Interviewer: What is the target?

Designer: A DUF6922 domain-containing protein from the Patescibacteria group, possibly just one domain of it.

Interviewer: Here is the target sequence: MKIPKSLHRYFWDVDIKKLDPLEKSFFVINRLLDKGNVEAVKWVRKTYSRKTISDTFTTMRGYQPKVASFWSLFLNIPQEKIICLQEPYLSRRRMHWPY

And the starting minibinder: QKYKIEEKIFEKFKKKLKKIIKAALKDPEQIEKVKRVYKVLFKNPLTGISEEEIEKLLDEEFKGSENWQLIKIAFVLVYEDMKEYLKKKEKKKQ

Where do they meet?

Designer: At a mostly helical site, where the target's V38, V41, F70, W71, L73 and F74 form a hydrophobic surface bordered by N37, K42, R45 and K66. The binder faces it mainly with helices 1 and 4. All structures and binding outcomes here are computed, not measured.

Interviewer: The first round is K16Q, in binder helix 1. The lysine lies against target F74 and hydrogen-bonds to its backbone. Does the variant gain or lose predicted affinity?

Designer: Neither; it is conserved. Glutamine bonds to the backbone of target L73 instead, and binder E80 gains a salt bridge with target R45. Lysine's charge seems dispensable here. The starting design remains the current lead.

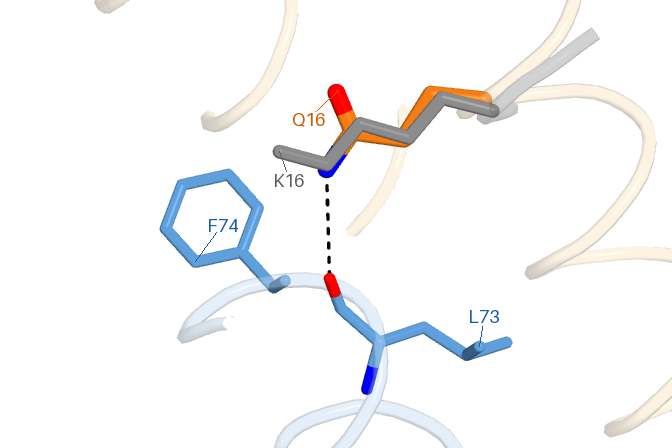
K16Q near target L73 and F74, with the old side chain gray, the new one orange and target residues blue. These views use one predicted model apiece and draw its polar contacts as dashes; the discussion ignores those that don't recur across predictions.

Interviewer: Next come L70Y and I73S in helix 4. The leucine touches target K66 and F70, and the isoleucine N37, V38, V41 and F70. Do we lose affinity?

Designer: Yes, predicted affinity falls. Tyrosine keeps the leucine's partners, adds target V67 and bonds to the K66 backbone, but serine only grazes N37, V38 and V41. Lost hydrophobic packing may be the cause, though the changes can't be judged separately. Both are dropped.

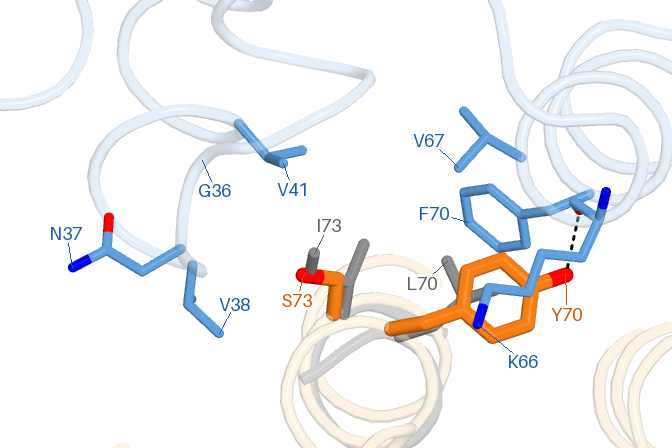
L70Y and I73S with target N37, V38, V41, K66, V67 and F70.

Interviewer: E55K reverses a charge in helix 3, where the glutamate just brushes target V38. Is binding preserved, improved or reduced?

Designer: Preserved, in the prediction. Lysine rests against V38, while binder K19 and N67 lose packing with target L73 and K66 respectively. This peripheral position appears to accept either charge. The current lead stands.

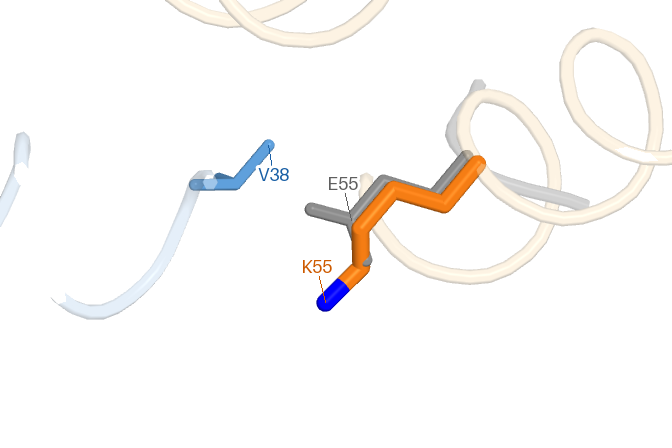
E55K beside target V38.

Interviewer: I20M replaces a helix 1 isoleucine touching target F70, L73 and F74. Is affinity gained or lost?

Designer: Predicted affinity stays about level. Methionine keeps both phenylalanines but loses L73. Elsewhere some packing slips, and the salt bridge from binder E80 to target R45 appears. A flexible hydrophobic side chain seems an adequate substitute, but it isn't adopted.

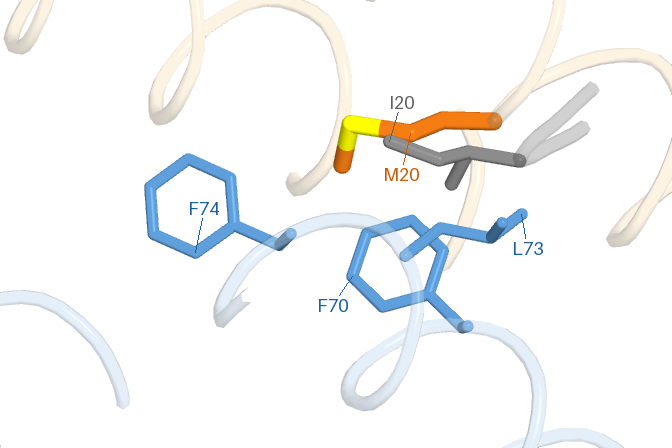
I20M with target F70, L73 and F74.

Interviewer: If we make I73V, shortening the isoleucine that meets target N37, V38, V41 and F70, do we lose affinity?

Designer: No, modelled affinity is kept. Valine gives up N37, and binder K16 loses its backbone hydrogen bond, but the hydrophobic partners remain. Valine branches near the backbone as isoleucine does, which probably preserves the fit. The lead keeps isoleucine.

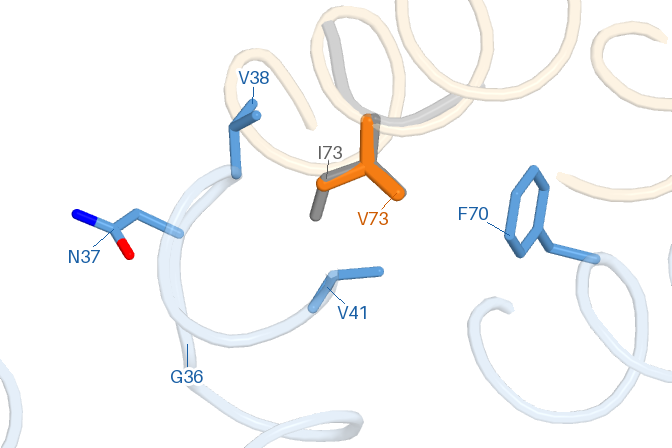
I73V with target N37, V38, V41 and F70.

Interviewer: Q69E changes a helix 4 glutamine lying against target N37. Is binding preserved, improved or reduced?

Designer: It is predicted to be preserved. Glutamate still touches N37 and adds a hydrogen bond to the target's V38 backbone. Binder E80 pairs with target R45, while binder K19 and N67 lose packing. The gains may be small or offset, and the change is left behind.

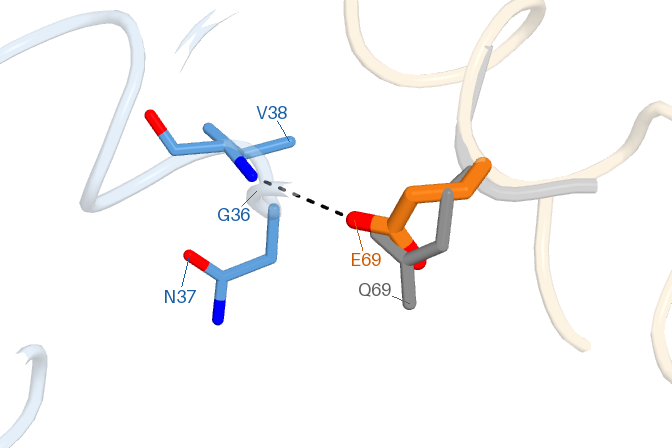
Q69E beside target G36, N37 and V38.

Interviewer: L77D alters the helix 4 leucine that contacts target V41, R45, F70, W71 and F74. Does the variant gain or lose affinity?

Designer: It loses a great deal of predicted affinity. The binder can no longer be placed reliably, so there are no new contacts to describe. Burying a negative charge among those hydrophobic residues is probably too costly, even with R45 nearby. Leucine stays.

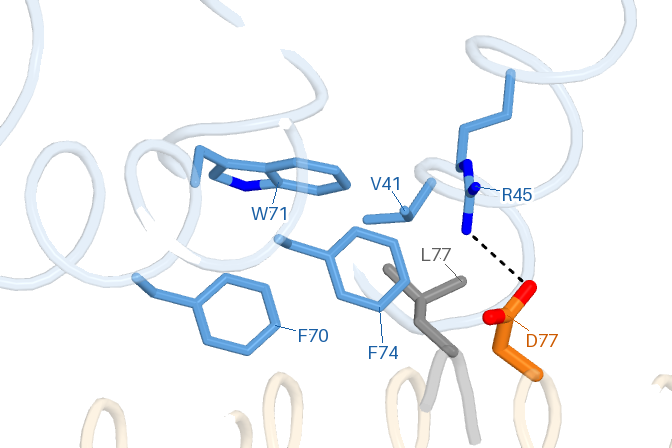
L77D with target V41, R45, F70, W71 and F74.

Interviewer: With V78S, the next position along, we replace a valine touching target F74. Do we lose affinity?

Designer: No, computed affinity holds. Serine hardly reaches F74, and binder K19 and N67 lose packing, so the valine's contact seems to contribute little. The starting design is still the current lead.

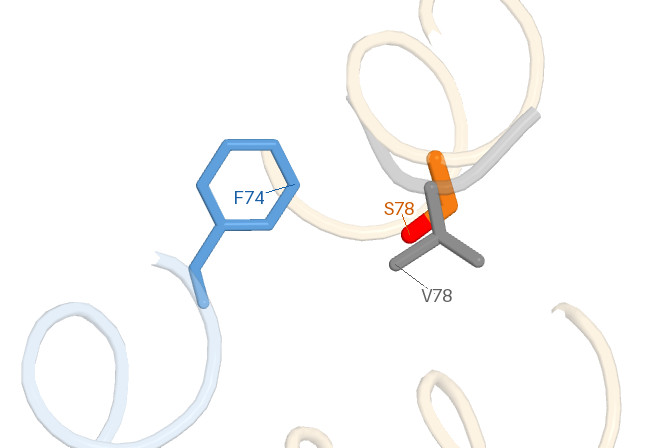
V78S beside target F74.

Interviewer: A24F is in helix 1, where the alanine makes only faint contact with target K66 and F70. Is binding preserved, improved or reduced?

Designer: Greatly improved, by prediction. Phenylalanine settles against both residues, although binder N67 loses its packing with K66. The ring likely fills space that alanine leaves empty, meeting the aromatic F70 and the lysine's hydrocarbon stem. This variant becomes the current lead.

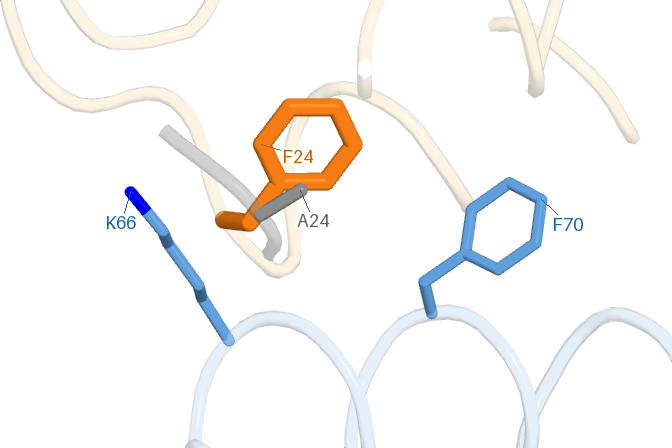
A24F with target K66 and F70.

Interviewer: On that lead, I20Y replaces the isoleucine touching target F70, L73 and F74. Is affinity gained or lost?

Designer: Predicted affinity rises. Tyrosine keeps the same partners. Binder A23 now meets target S69 and binder L70 meets target V67, while binder D81 loses its salt bridge with target R45. Since methionine makes little difference on the starting design, a broad, rigid ring may be what suits this aromatic patch. I20Y joins A24F in the current lead.

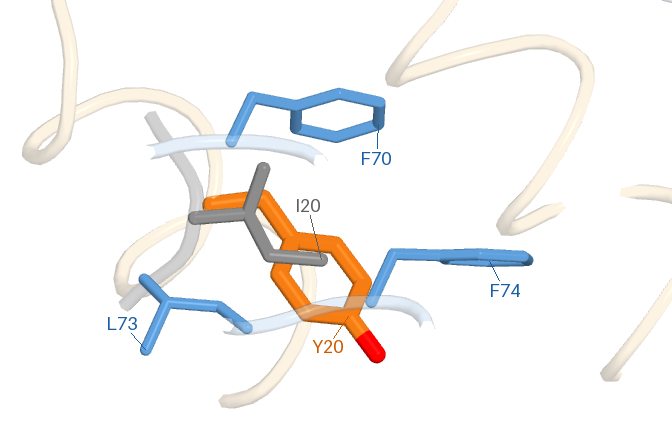
I20Y with target F70, L73 and F74.

Interviewer: If we make I73M, again replacing the contact with target N37, V38, V41 and F70, do we lose affinity?

Designer: Yes, predicted affinity falls sharply. Methionine holds only V41, and a new salt bridge from binder E66 to target K66 doesn't make up the loss. Given that valine is tolerated, this spot seems to need a compact, branched shape as well as hydrophobicity. The change is discarded.

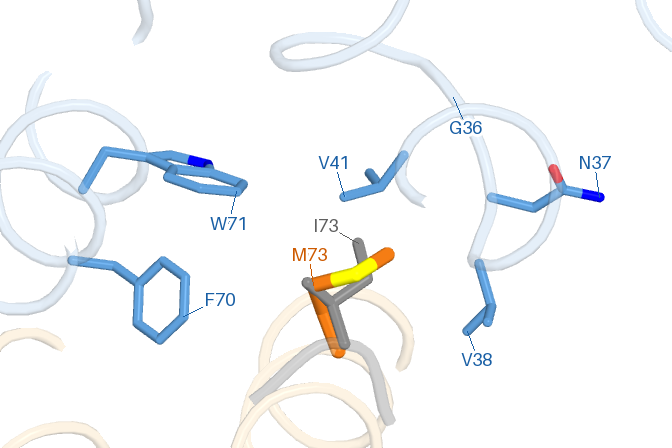
I73M with target N37, V38, V41, F70 and W71.

Interviewer: W68F changes a helix 4 tryptophan with no consistent target contact. Is binding preserved, improved or reduced?

Designer: Preserved, as modelled. Phenylalanine makes no lasting contact either, which probably explains why the swap matters so little. The current lead is unchanged.

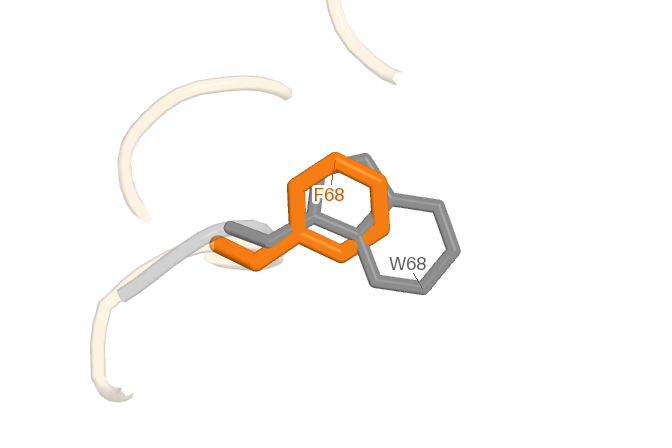
W68F, with no target residue close enough to be drawn.

Interviewer: Now N67G with L77Y. The binder's loop asparagine hydrogen-bonds to target K66, and the leucine sits among target V41, R45, F70, W71 and F74. Do we gain or lose affinity?

Designer: We lose much of the predicted affinity. Glycine drops the hydrogen bond, and tyrosine misses F70. Binder Y20 also loses target F70, A23 loses S69 and F24 loses K66, despite some new contacts elsewhere. The larger ring may push the binder out of position, but the loop change could be responsible too. Neither is kept.

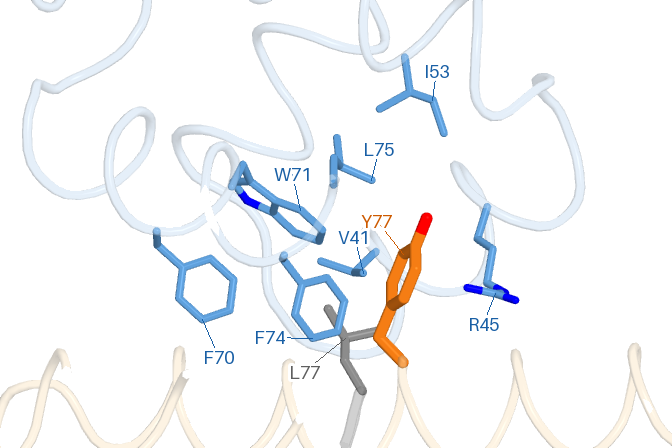
L77Y with target V41, R45, F70, W71 and F74.

Interviewer: E51D comes with L77N. The helix 3 glutamate touches target K42 and forms a salt bridge with it, and the leucine has the same partners as before. Do we lose affinity?

Designer: No, predicted affinity is kept. Aspartate retains the salt bridge. Asparagine loses V41 and W71, but stays against F70, F74 and R45 and hydrogen-bonds to that arginine, which binder D81 also pairs with again. A neutral side chain near leucine's size apparently can serve, at least alongside E51D. The current lead stands.

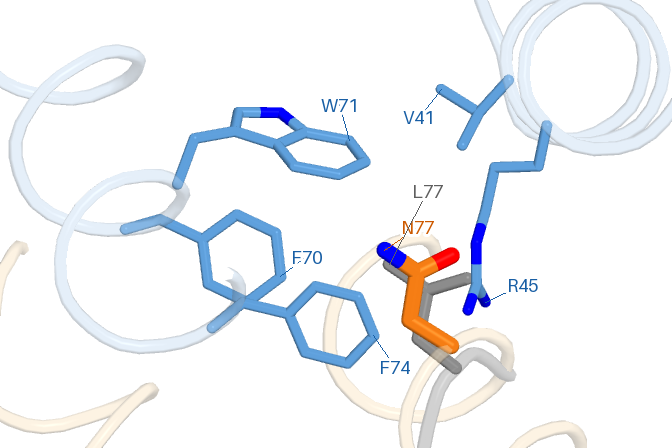
L77N with target V41, R45, F70, W71 and F74.

Interviewer: A74G removes a helix 4 methyl group that rests on target F70. Is binding preserved, improved or reduced?

Designer: Strongly reduced, in the prediction. Glycine scarcely touches F70, and binder A23 loses target S69, though binder E80 and D81 gain contacts with target K42 and R45 respectively. The methyl probably completes a snug fit, and glycine may also loosen the helix. Alanine stays.

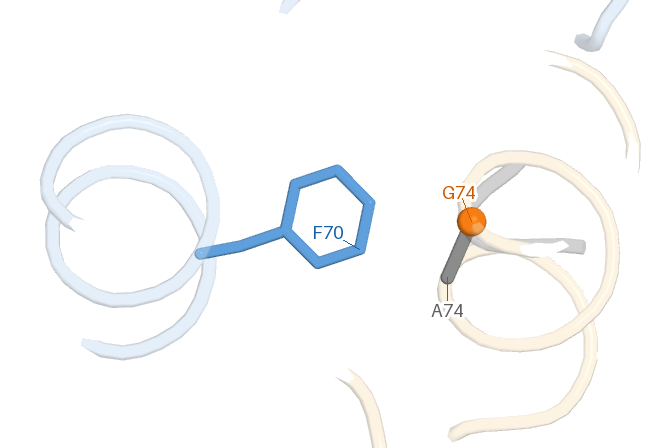
A74G beside target F70.

Interviewer: V78G and K89E are both in helix 4, and neither old residue has a steady target contact in the current lead. Is affinity gained or lost?

Designer: Gained, according to the prediction. Glycine only grazes target F74, and glutamate makes no consistent contact. The contacts don't explain the gain, and neither change can take the credit alone. Both are carried forward.

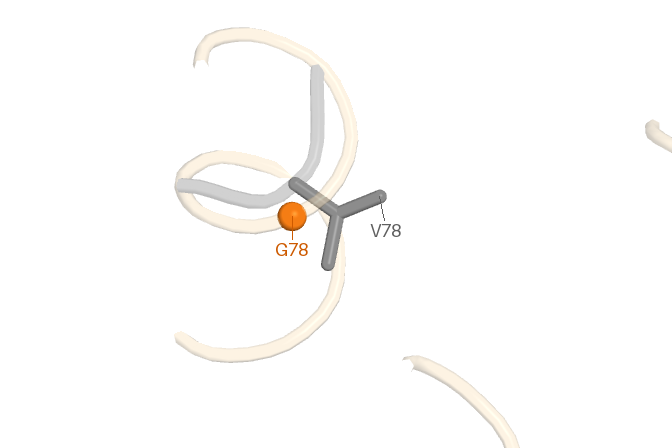
V78G, with no target residue close enough to be drawn.

Interviewer: Which design is best overall?

Designer: That one, combining I20Y, A24F, V78G and K89E. It is predicted to bind far better than the start, with a confidently modelled interface.

Its sequence is: QKYKIEEKIFEKFKKKLKKYIKAFLKDPEQIEKVKRVYKVLFKNPLTGISEEEIEKLLDEEFKGSENWQLIKIAFVLGYEDMKEYLKKEEKKKQ

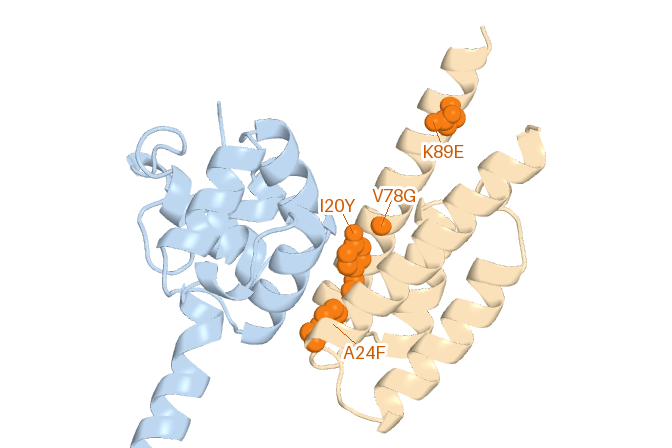
The final complex, with the target pale blue, the binder pale orange and side chains that differ from the start as orange spheres.

Interviewer: So what does this target want from a binder?

Designer: The predictions favor close coverage of target F70 and its hydrophobic neighbors. From helix 1, that means aromatic rings: phenylalanine at binder position 24 against target K66 and F70, and tyrosine at 20 against F70, L73 and F74.

From helix 4, they favor a branched isoleucine or valine at 73, alanine at 74, and leucine at 77, where asparagine is tolerated together with E51D. Around the edge, acidic binder residues pair with target K42 and K66, but extra polar contacts alone don't reliably improve predicted binding, and positions 16, 55, 68, 69 and 78 accept the substitutions tried.

The predictions argue against methionine at 73, glycine at 74 and aspartate at 77. Serine at 73 and tyrosine at 77 are also suspect, though each appears only alongside another change.